# Reading an antibody interface with virulence-associated protein I

A glutamate sits among the hydrophobic side chains of a largely helical surface on our target, bacterial virulence-associated protein I. What should an antibody Fv place on and around it?

Target sequence: MLPQNRIPAHPGKILSEEFIIPLNLTPVALAEHLRVPVQQINEIVKGKQGITPETAWLLAQSFQTSPEFWMNLQIQYDLALNQPTIKTPPIILSSS

Starting design: VH: QVQLVQSGAEVKKPGASVKVSCKASGYTFTFSFMHWVRQAPGQGLEWMGYILVNSGETNYHQNFKDRVTMTRDTSISTAYMELSRLRSDDTAVYYCARRSFDLDTGKRSVPWGQGTTVTVSS VL: DIVMSQSPSSLSASVGDRVTITCKSSQSLYPDGFGEISVAWYQQKPGKSPKLLIYWTDLLESGVPDRFSGSGSGTDFTLTISSLQPEDFATYYCQQSAPPPTFGQGTKLEIK

Structure prediction before any mutation:
């Protein structure tokens, strides 16, 4: 079930608010450490680009989280954002 | 639920040191910030510093940098704050607060300890 | 350092009133271009530790009644209590998280 707030934060919000800002890092410093373009970090923290599995591994190594931590944040965000308005009926065969 | 339980009240003389403990329970001791914040009687909240629980790296406010030491023992899920060369104006309630993000709820969590009263008097 | 300035310093109100507490930051952006500052709001009752109410400006912490709300952007942030209850008389603090983390000086909310 989704949290009480209907749309969870984009993973970039968690990255900036819970990791980068409190550690006094910069987007340039993080991008150099990860060996990725700084624009990629900027787009993630602004919520314009999601976290891919490759990026999740890089962040996990750098911040000593699991890669699943980042992928689960992305999954929760993506599911909340894409909840359908048109219901598809279940394919359920009941034989009891 | 994370609970933070702090050591008991202390009465100290000027020039002494105090070491306050903060034990976390009900959660793994992983990437998180353990902050120490104090509150003098009738005053607001004053940030003293943090320790990163997983690495032991510290960041101290400049006002405390030469007198404070923050440590942790991950084997017993306990953080420590030691303040030396105590003065009467160090009389305060000292709080630990853990800043973490909970994967199970998807929400930021900031549990606080119950506070430790430190009284510095002649 | 990012300075957080709260107003008012104290406030008297009656049960049922709508109360607004404001917090102004000394700058609108985090250093290094991470976007606009967000704030947390804490409630503290006498003899108790602070309790988180609101984080990231407008998100309610789990278990906090929905009469509490947060809003703001740029340098201006507000905590609103839509219908004051007896248990809401406390001191309220705003906070930002960039090192060094800074608190507002507090707003004491008293019964009228």
């Amino acid at each position: 079930m989704l949290p009480q707030n209907r749309i969870p934060a984009h993973p970039g919000k968690i990255l900036s608010e819970e990791f980068i800002i409190p550690l006094n890092l910069t987007p340039v410093a993080l991008a150099e450490h990860l060996r990725v373009p700084v624009q990629q970090i900027n787009e993630i923290v602004k919520g314009k680009q999601g976290i891919t599995p490759e990026t999740a591994w890089l962040l996990a190594q750098s911040f000593q989280t699991s890669p699943e931590f980042w992928m689960n944040l992305q999954i929760q965000y993506d599911l909340a954002l894409n909840q359908p308005t048109i219901k598809t009926p279940p394919i359920i065969l009941s034989s009891s | 639920q994370v609970q933070l339980v702090q050591s008991g009240a202390e009465v100290k003389k000027p020039g002494a040191s105090v070491k306050v403990s903060c034990k976390a329970s009900g959660y793994t001791f992983t990437f998180s910030f353990m902050h120490w914040v104090r509150q003098a009687p009738g005053q607001g909240l004053e940030w003293m510093g943090y320790i990163l629980v997983n690495s032991g790296e510290t960041n101290y406010h400049q006002n405390f940098k030469d007198r404070v030491t923050m440590t942790r023992d991950t084997s017993i899920s306990t953080a420590y704050m030691e303040l030396s060369r105590l003065r009467s104006d160090d009389t305060a309630v000292y709080y630990c607060a853990r800043r973490s993000f909970d994967l199970d709820t998807g929400k930021r969590s900031v549990p606080w300890g119950q506070g430790t009263t430190v009284t510095v008097s002649s | 350092d990012i300075v957080m300035s709260q107003s008012p310093s104290s406030l008297s109100a009656s049960v049922g009133d709508r109360v607004t507490i404001t917090c102004k930051s000394s700058q609108s952006l985090y250093p290094d271009g991470f976007g606009e500052i967000s704030v947390a709001w804490y409630q503290q009752k006498p003899g108790k530790s602070p309790k988180l109410l609101i984080y990231w400006t407008d998100l309610l912490e789990s278990g906090v009644p929905d009469r509490f709300s947060g809003s703001g952007s740029g340098t201006d942030f507000t905590l609103t209590i839509s219908s004051l209850q007896p248990e809401d008389f406390a001191t309220y603090y705003c906070q930002q998280s960039a090192p060094p983390p800074t608190f507002g000086q507090g707003t004491k909310l008293e019964i009228k």

All structures and binding effects here are inferred by computation, not observed. Binder residues are marked HC (heavy chain) or LC (light chain) and numbered sequentially along each chain; unmarked residues, such as that glutamate, E18, are the target's. Each design is built from and compared with the template, the best design so far.

## Design 1

LC S38A would impair recognition of the target. True?

Prediction: Not true; recognition holds steady, and the template stays. Serine in this CDR-L1 position hydrogen-bonds to E17, and alanine does so through its backbone. HC R99 and LC Y30 lose their bonds to E17 at little apparent cost.

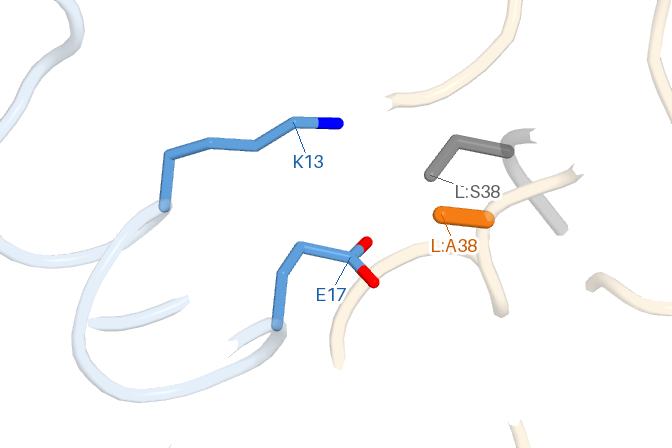
LC S38A beside K13 and E17, with the old side chain gray, the new one orange and target residues blue. Dashes in these pictures mark polar contacts in a single prediction; a bond that most other predictions lack is treated as absent in the text.

## Design 2

Does HC N54Q/LC S38N compromise binding relative to the template?

Prediction: Yes, severely. HC N54 only grazes F63 and Q64, while LC S38 bonds to E17. Crowding near E17 is plausible, but the variant cannot be placed reliably, and neither substitution can be singled out.

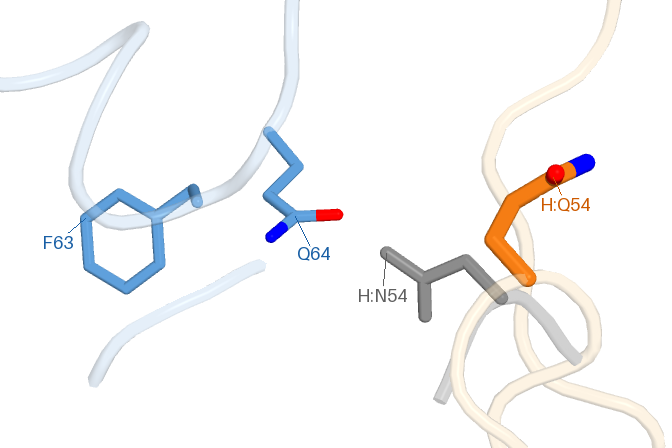
HC N54Q near F63 and Q64, overlaid on the template's pose.

## Design 3

Is binding worse or better with HC N54A/LC Y30N?

Prediction: Neither, so the template stands. LC Y30's bond to E17 and packing against I21 disappear, and neither new residue holds a contact. The binder shifts and LC P99 meets I21, perhaps compensating.

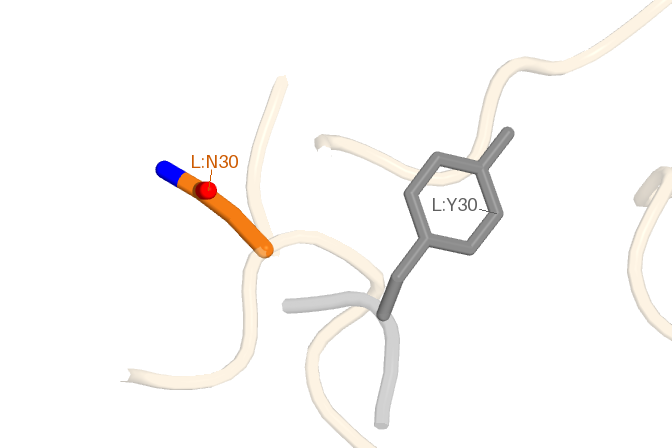
LC Y30N, with the old binder overlaid on the new pose and no target residue close enough to draw.

## Design 4

How, does LC D32S/S38Y change binding?

Prediction: It erodes binding. LC S32 gives up the aspartate's contact with T26, while LC Y38 lies against K13 and E17 without the serine's hydrogen bond. Either loss could matter.

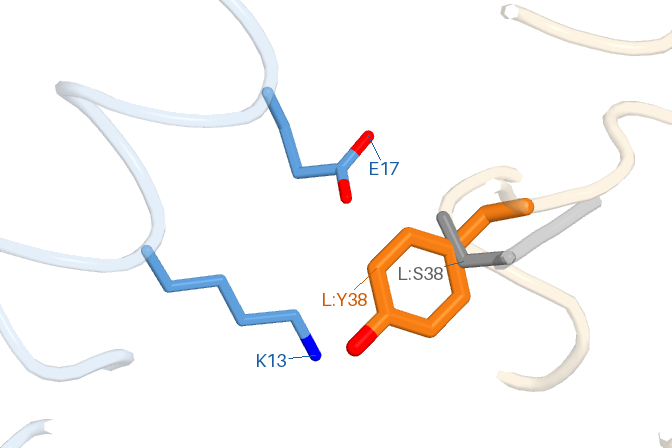
LC S38Y beside K13 and E17.

## Design 5

LC F34M/P99G would impair recognition. True?

Prediction: True, and greatly. In the template, LC F34 covers I20, I21, T26, P27 and V45, and LC P99 rests on P22 and N24. The variant has no dependable pose; trading two rigid rings for flexible residues may loosen both loops.

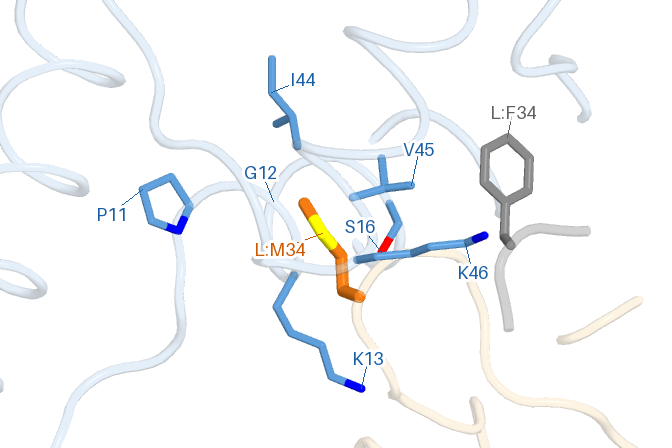
LC F34M near K13, S16, V45 and K46, overlaid on the template's pose.

## Design 6

Does HC R99K/LC L59R compromise binding?

Prediction: No, it is an improvement and becomes the template. In CDR-L2, LC R59 hydrogen-bonds to the backbone of I7, where leucine has no lasting contact. HC K99 only brushes E18 and P22, giving up arginine's salt bridge to E18 and bond to the E17 backbone. The longer reach of LC R59 may help, but credit belongs to the pair.

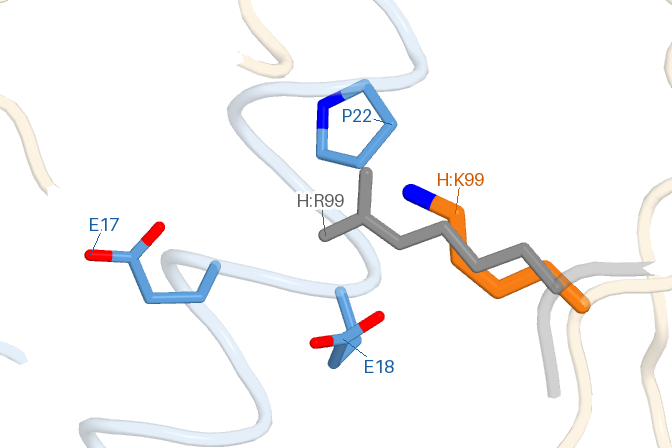
HC R99K beside E17, E18 and P22.

## Design 7

Is binding worse or better with LC Y30L/S38H?

Prediction: Far worse. Both substitutions remove hydroxyl-bearing residues that bond to E17, and no reliable pose emerges. Since each hydroxyl is dispensable in an earlier design, the trouble may be their joint loss or the bulk of histidine.

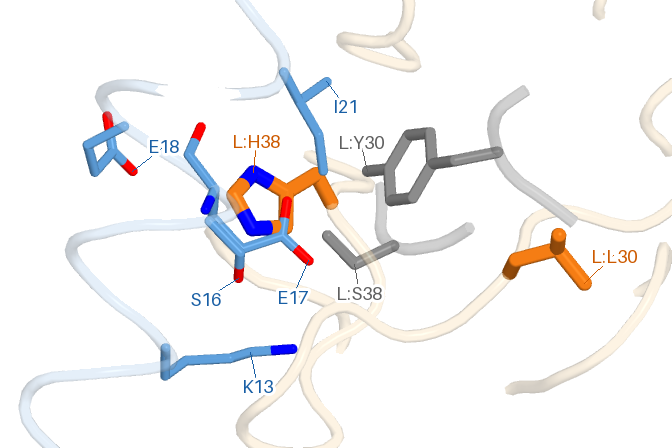
LC Y30L/S38H near K13, E17 and I21, overlaid on the template's pose.

## Design 8

Briefly, what does HC F31I/L103P do to binding?

Prediction: It weakens binding. HC I31 still touches F19 and HC P103 still touches F69, so the contacts do not explain the decline. Proline might strain CDR-H3, or isoleucine cover less surface.

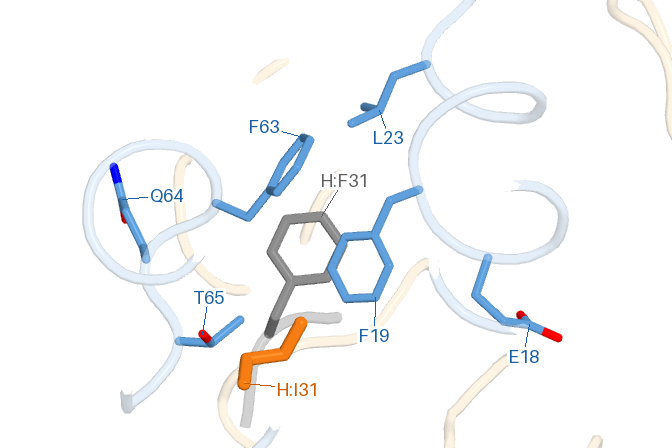
HC F31I near F19, L23 and F63.

## Design 9

LC G35L would impair recognition. True?

Prediction: Not true; recognition improves, and the substitution joins the template. Glycine makes no stable contact, whereas leucine settles against I21, P27 and V45, and neighboring LC F34 leaves I20 and V45 for N42. Covering this hydrophobic patch with an aliphatic side chain probably supplies the gain.

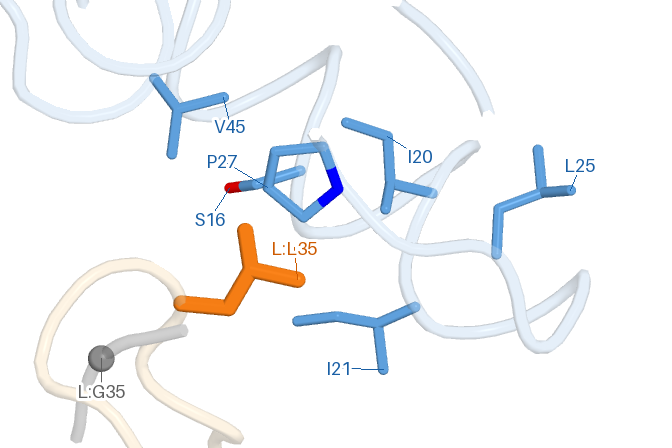
LC G35L among I20, I21, P27 and V45.

## Design 10

Does HC F31Y/LC L35V compromise binding?

Prediction: No, it matches the template, which is retained. The shorter LC V35 keeps V45 but loses I21 and P27. HC Y31 stays on F19, leaves L23 and adds a hydrogen bond to the E18 backbone, so gains and losses may cancel.

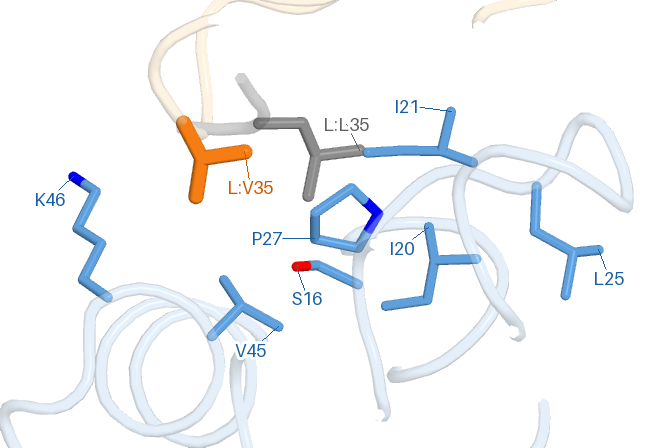
LC L35V near I21, P27 and V45.

## Design 11

Is binding worse or better with HC L103M?

Prediction: Neither, and leucine stays. Methionine preserves the packing against F69 and also reaches T65, suggesting that either nonpolar chain suits this aromatic surface.

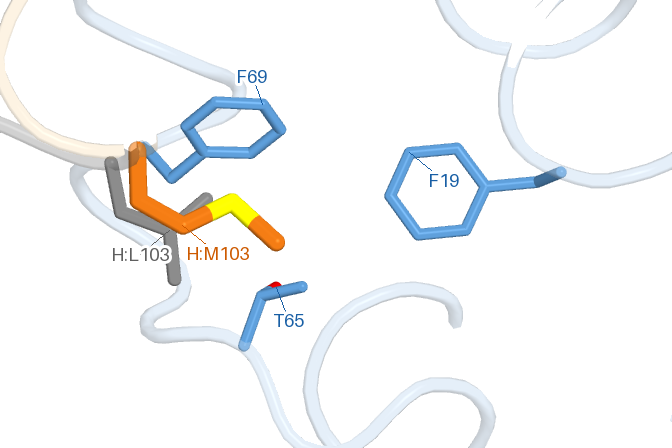
HC L103M beside F19, T65 and F69.

## Design 12

How does HC R108Y/V110I change binding?

Prediction: It leaves binding as is, and neither substitution is kept. HC Y108 still lies against E18, with a hydrogen bond replacing the salt bridge, while HC 110 has no consistent contact before or after. A positive charge at HC 108 appears optional.

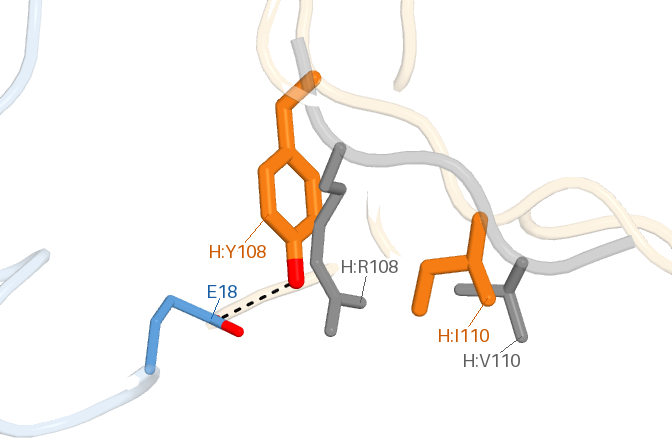
HC R108Y/V110I with E18.

## Design 13

HC F101Y/LC F34D would impair recognition. True?

Prediction: Not true; recognition is about the same, and the template holds. HC Y101 keeps E18 and F69 but loses I14. LC D34 drops the contacts with N42 and K46, while LC L35 gains I20. With leucine covering the hydrophobic patch, the ring at LC 34 may be expendable.

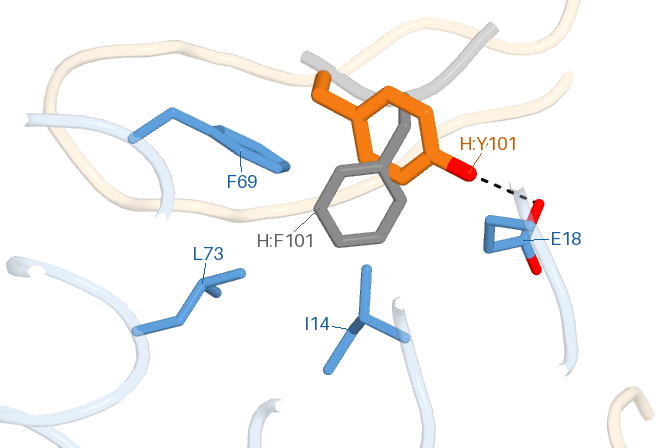
HC F101Y among I14, E18, F69 and L73.

## Design 14

Does HC L52F/L103Y compromise binding?

Prediction: Yes, it does. In CDR-H2, HC F52 loses leucine's contact with L23, although HC Y103 remains against F69. A broad ring may fit less well than leucine at one or both positions.

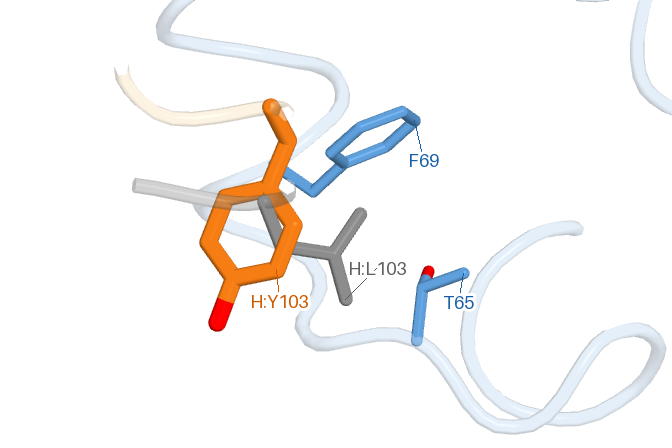
HC L103Y beside T65 and F69.

## Design 15

Is binding worse or better with HC R108L/LC F34L?

Prediction: Better, and this becomes the template. HC L108 rests against E18 without a salt bridge, and LC L34 trades N42 for P27 while keeping K46. Elsewhere, HC F31 gains F63, and HC L103 gains N72 and L73. The pair may let the heavy chain sit more snugly.

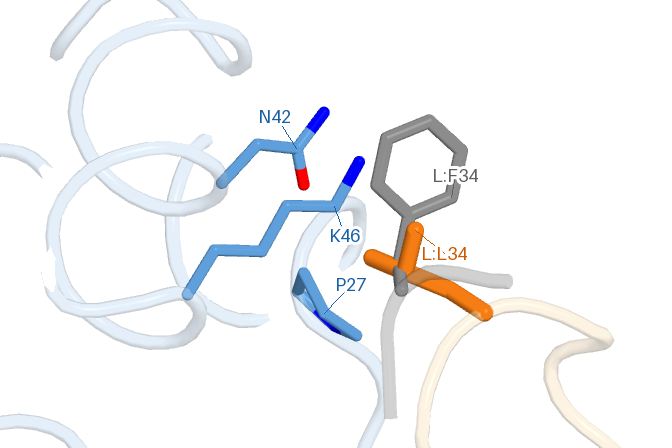
LC F34L beside P27, N42 and K46.

## Design 16

In short, how does the reversal HC L108R change binding?

Prediction: It erodes binding. The salt bridge to E18 returns, but the heavy chain's contacts with F63, N72 and L73 vanish. This isolates a benefit of leucine, and suggests that the wider packing outweighs the charge pair.

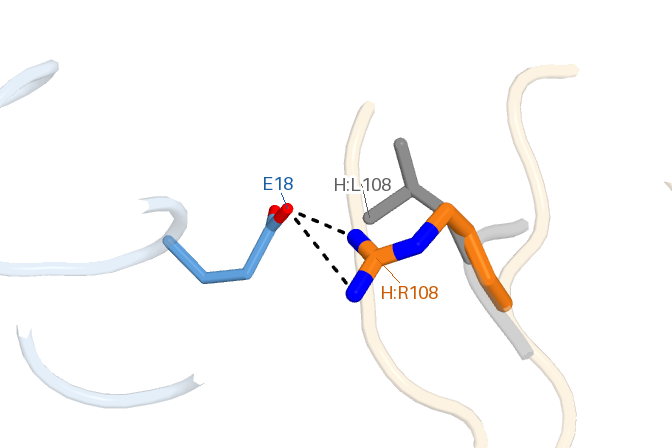
HC L108R beside E18.

## Design 17

HC L108T would impair recognition. True?

Prediction: True, recognition suffers. Threonine hydrogen-bonds to E18, yet the same contacts with F63, N72 and L73 are lost. A small polar residue falls short as a long charged one does, pointing to leucine's shape and nonpolar character.

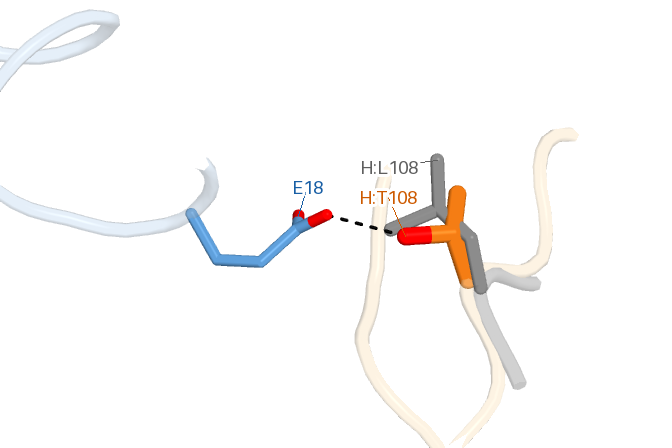
HC L108T beside E18.

## The resulting design

Design 15 is the overall best, predicted to bind far better than the start. It carries HC R99K/R108L and LC F34L/G35L/L59R. In its modelled complex, HC K99 forms a salt bridge with E18, and LC R59 lies against A9.

Final sequence: VH: QVQLVQSGAEVKKPGASVKVSCKASGYTFTFSFMHWVRQAPGQGLEWMGYILVNSGETNYHQNFKDRVTMTRDTSISTAYMELSRLRSDDTAVYYCARKSFDLDTGKLSVPWGQGTTVTVSS VL: DIVMSQSPSSLSASVGDRVTITCKSSQSLYPDGLLEISVAWYQQKPGKSPKLLIYWTDRLESGVPDRFSGSGSGTDFTLTISSLQPEDFATYYCQQSAPPPTFGQGTKLEIK

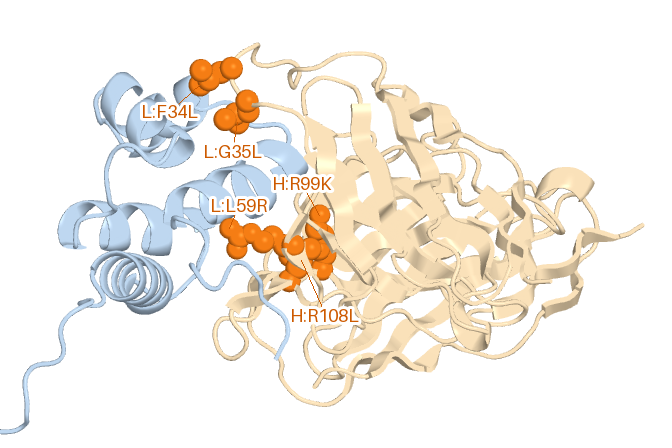
The whole final complex, with the target pale blue, the binder pale orange and side chains that differ from the start as orange spheres.

## What does this target want?

The predictions favor nonpolar coverage on both sides of E17 and E18. On one side, leucine at LC 35 covers I21, P27 and V45, after which LC 34 tolerates quite different residues. On the other, phenylalanines at HC 31 and HC 101, with a flexible nonpolar chain at HC 103, cover F19, F63, F69 and L73. HC F33, HC Y50, HC L52 and LC P99 hold the stretch from P22 to N24, though none is tested alone.

At the glutamates, the models favor a small residue at LC 38 facing E17 and leucine at HC 108 against E18, whose polar partners are HC K99 and LC W56.

They disfavor arginine or threonine at HC 108, however attractive a bond to E18 looks. With less certainty, because the substitutions come in pairs, they also disfavor larger residues at LC 38, proline or tyrosine at HC 103, phenylalanine at HC 52 and glycine at LC 99.